The target was a reverse transcriptase zinc-binding domain-containing protein from Oreochromis, possibly just one domain of it.

Target sequence: MSRELRSRLVQFKILNRVYWTPSRLHRVGLATDDACWKCQQGSGTLLHLLWGCSKVQDYWTHIHKVVEKVAGQRVPFMNSLYVLGDPSALSHLPTPLAHWIQTAIMLGRKLLVKEKVNLQKLNLFIWT

Starting minibinder: MRSDDSRDEAFAKFMKKMSEALTEEVDEIMENGDDGDSEDDIELFLIFLEAFADAYADPRKEP

Computed backbone of the complex, before any changes:
């Protein structure tokens, strides 16, 4: 595992402890179940909310079509790129193009995180 | 003929400007807040991405 990917995994684990996900709310007794708020399927962990949820997969698939259109070639569809921002899947692209793609994915991830956090009214302003 | 690489510089500069433009649009979306329907924010973002992809792939455009 690359050092960059390991650092990103550590950052993800920190985020998983900070965000009020359905699984965390259930674990601390504030919710009666841990189901994902969007799909109602399975545990609403941070990884599910950012990748595994079917509604989220539709979102990433839409972005991925744009990514491949801009790249002009296939790009691996993998959670290490979309959730963790690991640039390894873009290593065959010219650097300016890889940078735009990574920026687009990062912004898409930022909006997805805002949607998941802001739909839950508990502790909305943890970072204020 | 050596090469051309003011094309490479132009491409890099263009892509950097496009990254900055997309970032500014998303920052504006994030600052306008959520009125309880963040699906509109996501849809607007996807519209911006698609518009960029269309312009990048086919620079011929009608206003």
């Amino acid at each position: 595992m690359s050092r960059e990917l390991r650092s990103r995994l550590v950052q993800f684990k920190i985020l998983n402890r900070v965000y009020w996900t359905p699984s965390r709310l259930h674990r601390v007794g504030l919710a009666t179940d841990d189901a994902c708020w969007k799909c109602q399927q399975g545990s609403g962990t941070l990884l599910h909310l950012l990748w595994g949820c079917s509604k989220v997969q539709d979102y990433w698939t839409h972005i991925h079509k744009v990514v491949e259109k801009v790249a002009g070639q296939r790009v691996p569809f993998m959670n290490s790129l979309y959730v963790l921002g690991d640039p390894s899947a873009l290593s065959h692209l010219p650097t300016p193009l890889a940078h735009w793609i990574q920026t687009a994915i990062m912004l898409g991830r930022k909006l997805l995180v805002k949607e998941k956090v802001n739909l839950q009214k508990l502790n909305l302003f943890i970072w204020t | 003929m050596r090469s051309d690489d003011s094309r490479d510089e132009a491409f890099a500069k263009f892509m950097k400007k496009m990254s900055e433009a997309l970032t500014e649009e998303v920052d504006e979306i994030m600052e306008n807040g959520d009125d309880g329907d963040s699906e509109d924010d996501i849809e607007l973002f996807l519209i911006f991405l698609e518009a960029f992809a269309d312009a990048y792939a086919d620079p011929r455009k009608e206003p």

Every structure and binding effect described here was predicted by computation, not measured.

## Mutant 1: position 19

With threonine in place of the binder's Ser19, the target was predicted to be engaged better than by the starting design. In the first helix, serine had rested against target Thr103. Threonine kept that contact and also reached target His99, its extra methyl group plausibly filling a little more space. This became the working design.

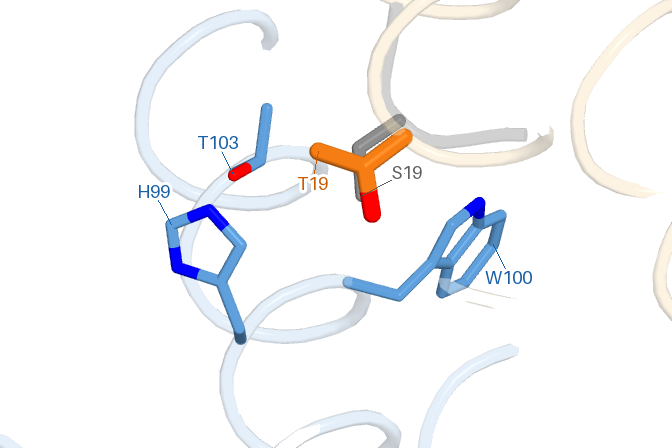
Threonine in place of Ser19 near target His99, Trp100 and Thr103, with the old side chain gray, the new one orange and target residues blue. These views use one predicted model apiece and draw its polar contacts as dashes; only those that persist from model to model count as bonds in the text.

## Mutant 2: position 11

Leucine in place of Phe11 probably left the binder holding the target much less tightly, going by the prediction. Both side chains touched target Pro96 and Leu97, and binder Gly33 even gained a backbone hydrogen bond to target Lys114, so the contacts did not explain the drop. Perhaps the broad ring covered this nonpolar patch more fully. Phe11 stayed.

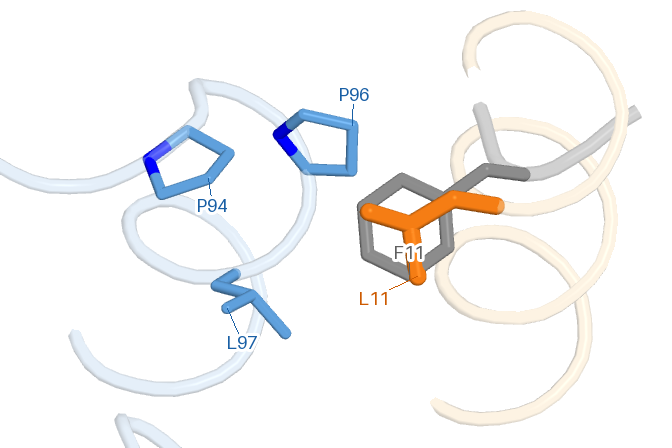
Leucine in place of Phe11, near target Pro94, Pro96 and Leu97.

## Mutant 3: position 49

For the mutant with isoleucine in place of Leu49, predicted binding improved. Either residue, sitting in the second helix, met target Val66 and Trp100. Elsewhere, binder Leu22 picked up target Thr103, while binder Ile42 lost target Glu115. Isoleucine branches closer to the backbone, a shape that may have seated the helices better. The mutation was carried forward.

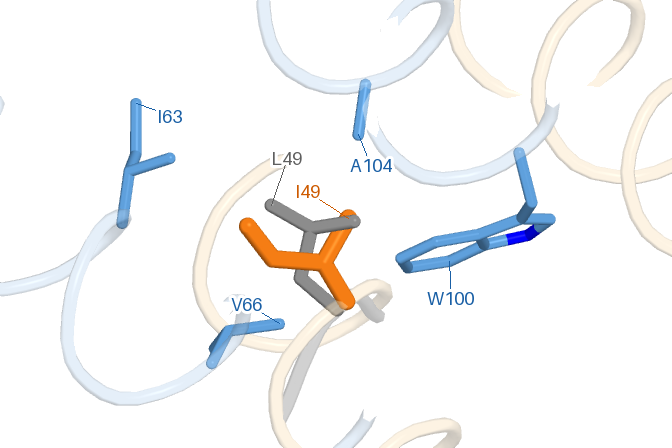
Isoleucine in place of Leu49, near target Ile63, Val66, Trp100 and Ala104.

## Mutant 4: positions 4, 16 and 42

When proline in place of Asp4, glutamate in place of Lys16 and methionine in place of Ile42 were engineered in, the target was expected to find the binder a tighter partner. Position 4 made no lasting target contact before or after. Glu16 hydrogen-bonded to target His99, where lysine had found no steady partner.

In the second helix, Ile42 had touched target Tyr59, and the longer, flexible methionine reached Leu111 and Leu112 as well. Binder Phe45 also gained target Ala104. The hydrogen bond and the wider packing were both plausible contributors, but neither was tested alone. All three mutations entered the working design.

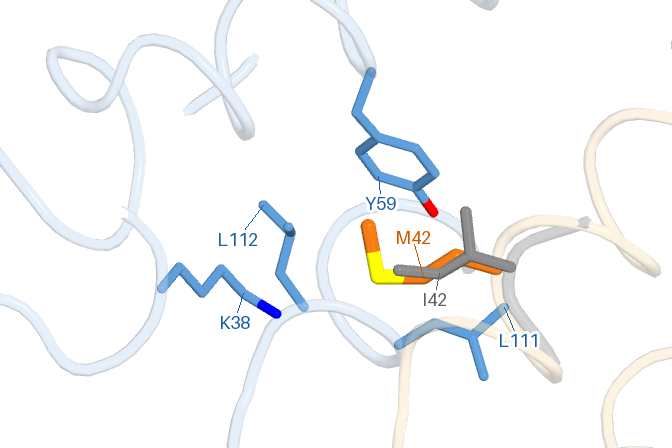
Methionine in place of Ile42, near target Lys38, Tyr59, Leu111 and Leu112.

## Mutant 5: position 38

With proline in place of Ser38, the modelled binder engaged the target worse than the working design did. Serine had only grazed target Lys38 and Leu111, whereas proline lay against target Glu115 and Asn118. Binder Met42 also reached Glu115, and binder Glu39 formed a salt bridge with target Lys38.

However, Glu39 now sat near the like-charged Glu115, and binder Phe45 lost target Tyr59. Those costs may have outweighed the gains, and Ser38 was retained.

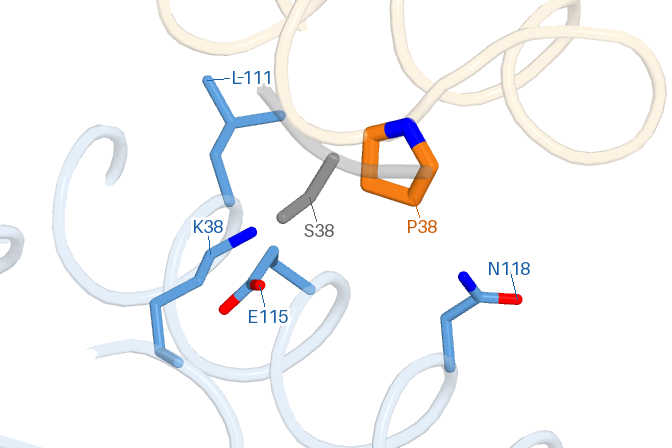
Proline in place of Ser38, near target Lys38, Leu111, Glu115 and Asn118.

## Mutant 6: position 30

Glutamate in place of Met30 left predicted binding about as tight as before. Like methionine, it packed against target Lys110 and Leu111, and it added a salt bridge to that lysine. Charged groups pay a price for shedding water, which may have cancelled the benefit. The working design kept Met30.

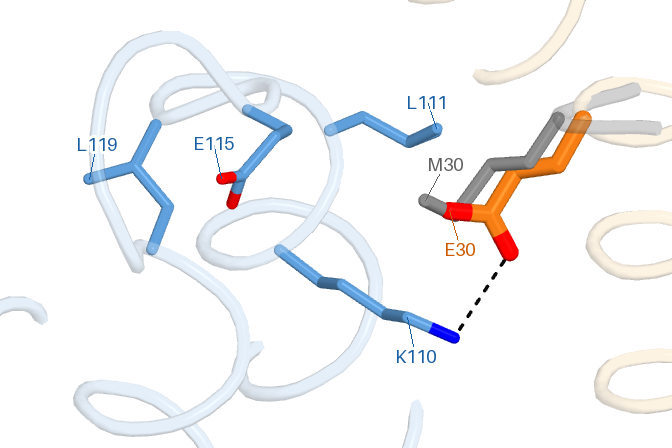
Glutamate in place of Met30, near target Lys110, Leu111, Glu115 and Leu119.

## Mutant 7: position 18

For the mutant with arginine in place of Met18, computed binding was essentially unchanged. Both residues merely brushed target Trp100 from the first helix, suggesting a peripheral position with room for a charge. A new hydrogen bond from binder Ser38 to target Glu115 brought no evident advantage, and the mutation was not kept.

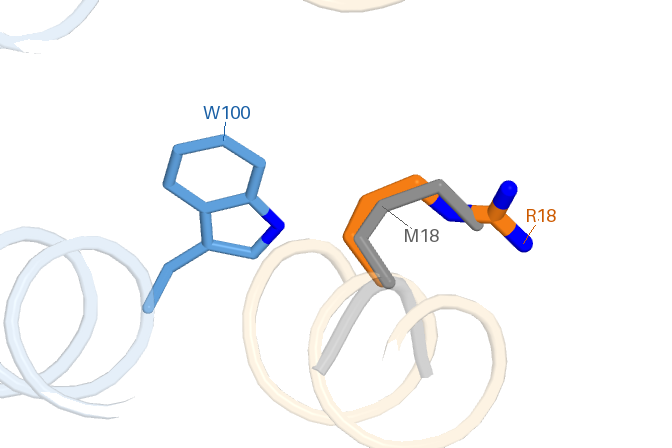
Arginine in place of Met18, beside target Trp100.

## Mutant 8: positions 12, 46 and 49

Given glycine in place of Ala12, asparagine in place of Leu46 and tryptophan in place of Ile49, the binder was predicted to be a far looser partner. No reliable bound arrangement emerged, and the mutant was dropped.

Ala12 had touched target Pro96, Leu46 had covered target Tyr59, His62 and Ile63, and Ile49 had fitted against target Ile63, Val66 and Trp100. Glycine can destabilize a helix, asparagine is polar for such a surface, and tryptophan may have been too bulky. Their effects could not be separated.

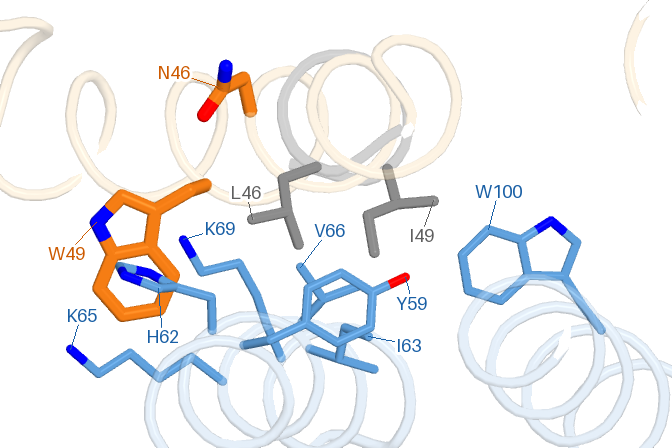
Tryptophan in place of Ile49 and asparagine in place of Leu46, laid onto the earlier pose near target Tyr59, His62, Ile63, Val66 and Trp100.

## Mutant 9: positions 23, 30 and 45

With isoleucine in place of Thr23, glutamine in place of Met30 and methionine in place of Phe45, predicted engagement was far worse, and the binder could not be placed with confidence.

Thr23 had only skimmed target Thr103 and Leu107, and position 30 had already tolerated glutamate. Suspicion therefore fell on losing Phe45, whose ring had nestled among target Tyr59, Ile63, Ala104, Leu107, Gly108 and Leu111, though that mutation was not isolated. None of the three was kept.

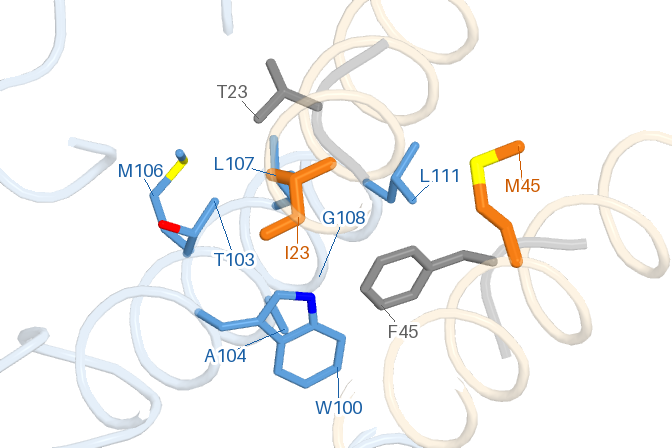
Methionine in place of Phe45 and isoleucine in place of Thr23, laid onto the earlier pose near target Thr103, Ala104, Leu107, Gly108 and Leu111.

## Mutant 10: position 50

Aspartate in place of Glu50 was expected to leave the binder holding on less tightly. Glutamate had leaned on target Val66, while the shorter aspartate touched and hydrogen-bonded to target His62 instead. Binder Ser38 met target Glu115, and binder Glu39 came close to that same negative charge. Lost packing, repulsion or aspartate's poorer fit to helices could each have contributed. Glu50 stayed.

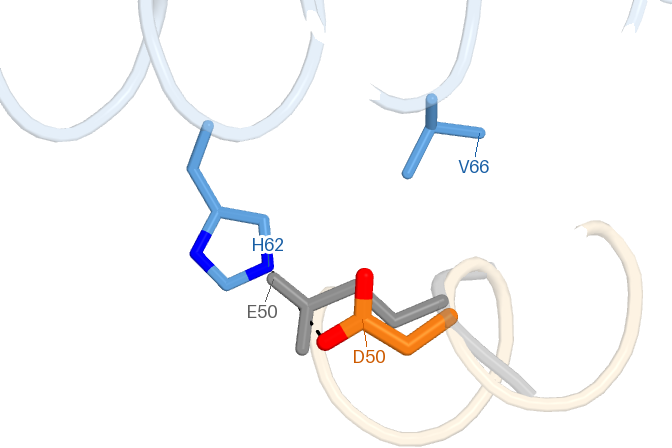
Aspartate in place of Glu50, near target His62 and Val66.

## Mutant 11: position 26

For the mutant with glutamate in place of Val26, predicted binding deteriorated sharply, with no dependable model of the complex. From the first helix, valine had packed against target Leu107 and Leu111. A carboxylate was presumably costly to bury against those leucines, unlike at position 30, where it had paired with a lysine. Val26 was retained.

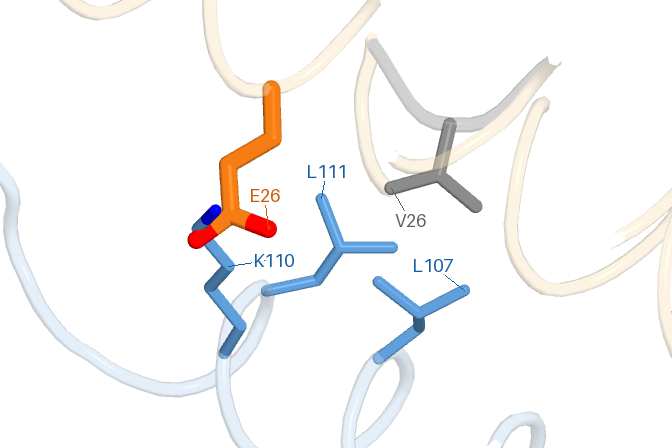
Glutamate in place of Val26, laid onto the earlier pose near target Leu107, Lys110 and Leu111.

## Mutant 12: position 15

Once leucine was put in place of Met15, the target was predicted to find the binder a much looser partner. Methionine had spanned target Pro96, Leu97 and Trp100, but leucine fell short of the tryptophan. Binder Phe11 also lost target Leu97 and binder Leu22 lost target Thr103, although binder Ser38 gained target Glu115. Methionine's unbranched reach seemed to help seat the first helix, and it stayed.

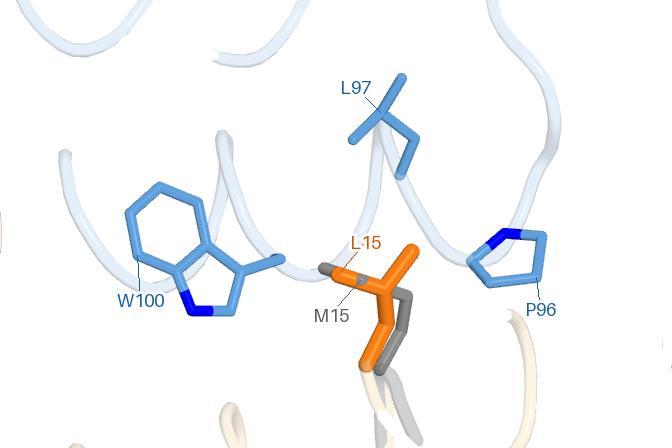
Leucine in place of Met15, near target Pro96, Leu97 and Trp100.

## Mutant 13: positions 12, 16 and 38

With asparagine in place of Ala12, glutamine in place of Glu16 and alanine in place of Ser38, computed engagement was worse than for the working design. Asn12 still touched target Pro96, but Gln16 lost the hydrogen bond to target His99.

Ala38 traded serine's faint contacts for packing on target Glu115, and binder Phe45 lost target Tyr59, as it had with proline at position 38. Either loss might have mattered, and the set was discarded.

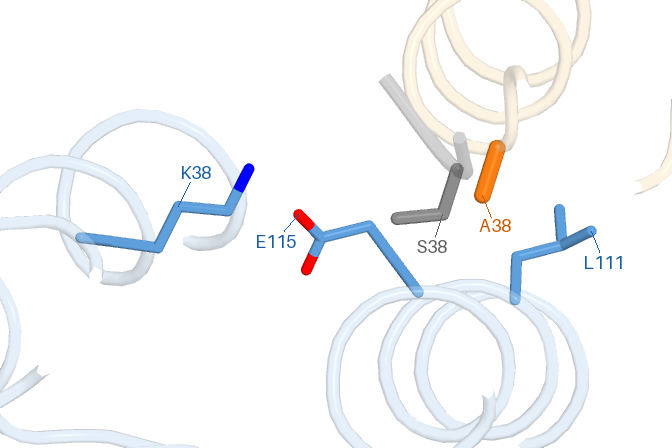
Alanine in place of Ser38, near target Lys38, Leu111 and Glu115.

## Mutant 14: positions 42, 52 and 56

Leucine in place of Met42, glutamate in place of Phe52 and phenylalanine in place of Tyr56 together left the modelled grip far weaker. Leu42 kept target Tyr59 and Leu111 but missed Leu112. Phe52 had covered target Val70 and Trp100, whereas glutamate made no stable contact. Phe56 held target Val70 without tyrosine's contact to Leu97.

The binder shifted, and its Ala53 came off target Val66 and Lys69. Swapping a ring for a charge at position 52 was the likeliest cause, though untested alone. The working design stood.

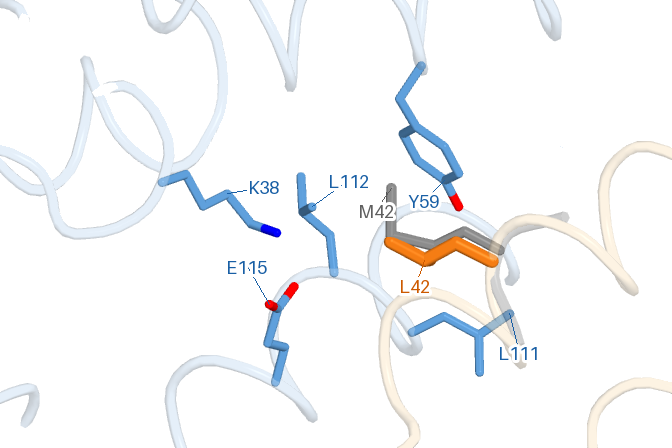
Leucine in place of Met42, near target Lys38, Tyr59, Leu111, Leu112 and Glu115.

## Mutant 15: position 39

For the mutant with asparagine in place of Glu39, predicted binding remained about the same. Glutamate had no consistent target partner, and asparagine only grazed target Lys38. Binder Tyr56 lost target Leu97 at no apparent cost. This early part of the second helix seemed to contribute little, and Glu39 was kept.

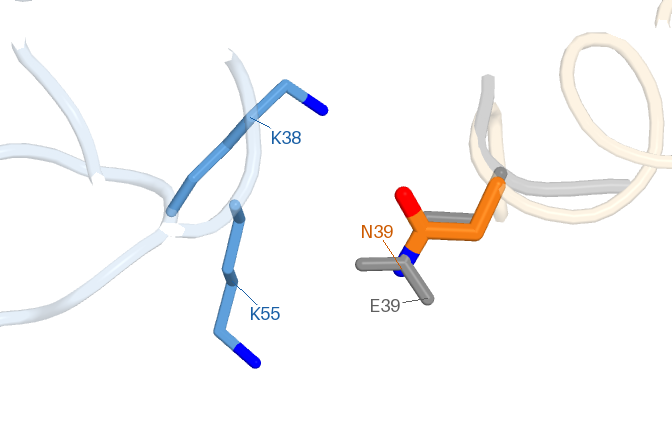
Asparagine in place of Glu39, near target Lys38 and Lys55.

## Mutant 16: positions 12, 26 and 49

Engineered with valine in place of Ala12, lysine in place of Val26 and phenylalanine in place of Ile49, the binder was expected to be a far looser partner. It had no trustworthy docked position and was set aside.

Lysine put a charge where valine had met target Leu107 and Leu111, echoing the earlier glutamate. The larger residues at positions 12 and 49 might also have crowded target Pro96 and the Val66 and Trp100 patch, respectively, so no single cause could be assigned.

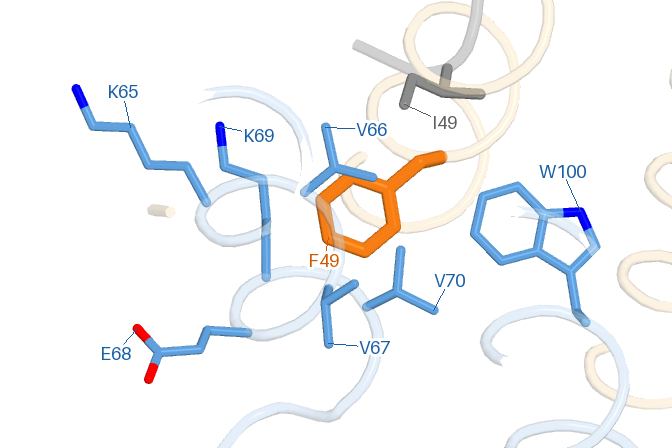
Phenylalanine in place of Ile49, laid onto the earlier pose near target Val66, Lys69, Val70 and Trp100.

## Mutant 17: position 49

With leucine back in place of Ile49, the target was predicted to be engaged far worse than by the working design. Both residues touched target Ile63, Val66 and Trp100. However, binder Leu22 lost target Thr103, and binder Phe45 lost target Tyr59 and Ala104.

Binder Ser38 gained packing on target Glu115 and a hydrogen bond to Asn118, and binder Glu39 formed a salt bridge with target Lys38, but these did not compensate. As in mutant 3, isoleucine's shape appeared to support the surrounding packing, so it stayed.

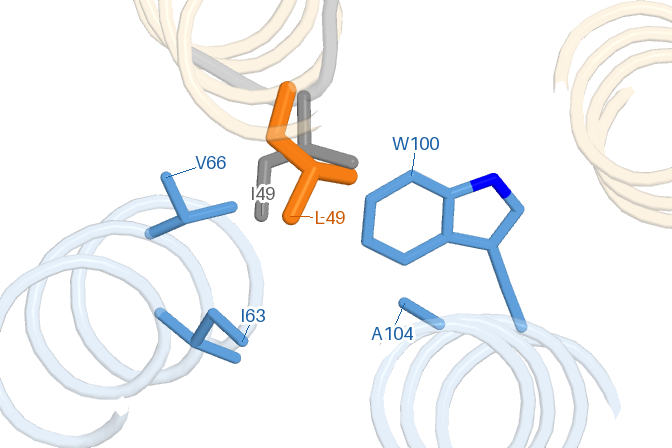
Leucine in place of Ile49, near target Ile63, Val66, Trp100 and Ala104.

## The resulting design

The best design was mutant 4, carrying Pro4, Glu16, Thr19, Met42 and Ile49. Its predicted binding was far better than the starting design's, and its interface was modelled with confidence.

Final sequence: MRSPDSRDEAFAKFMEKMTEALTEEVDEIMENGDDGDSEDDMELFLIFIEAFADAYADPRKEP

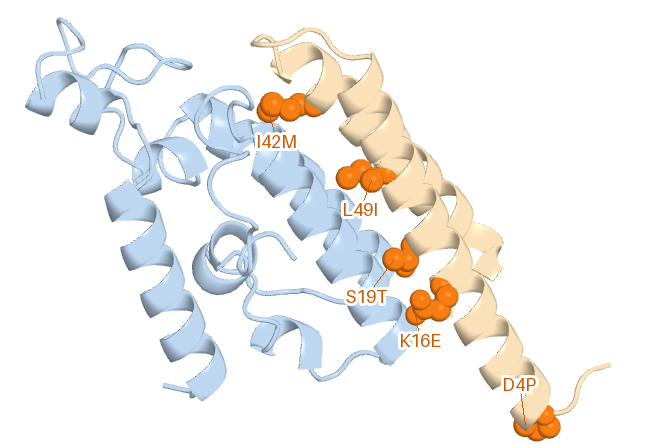
The final complex, with the target pale blue, the binder pale orange and side chains that differ from the start as orange spheres.

The predictions favored a closely fitted hydrophobic face across both binder helices. On the first, that meant aromatic Phe11 and long Met15 over target Pro96 and Leu97, with Met15 reaching Trp100. Binder Thr19 and Leu22 lay against target Thr103, and nonpolar Val26 against target Leu107 and Leu111.

On the second helix, they favored isoleucine over leucine at position 49, against target Ile63, Val66 and Trp100. Binder Met42, Phe45, Leu46 and Phe52 completed the nonpolar face, although they were changed only in combinations. Polar residues suited the rim: binder Glu16 met target His99, binder Asp54 paired with target Lys69, and glutamate outdid aspartate at position 50. Positions 18, 30 and 39 each tolerated a change of charge.

The predictions argued against a charge at position 26, leucine at positions 11, 15 or 49, proline at position 38 and, less certainly, aromatic bulk at position 49. Extra salt bridges and hydrogen bonds at the edge did not make up for disturbed packing in the middle.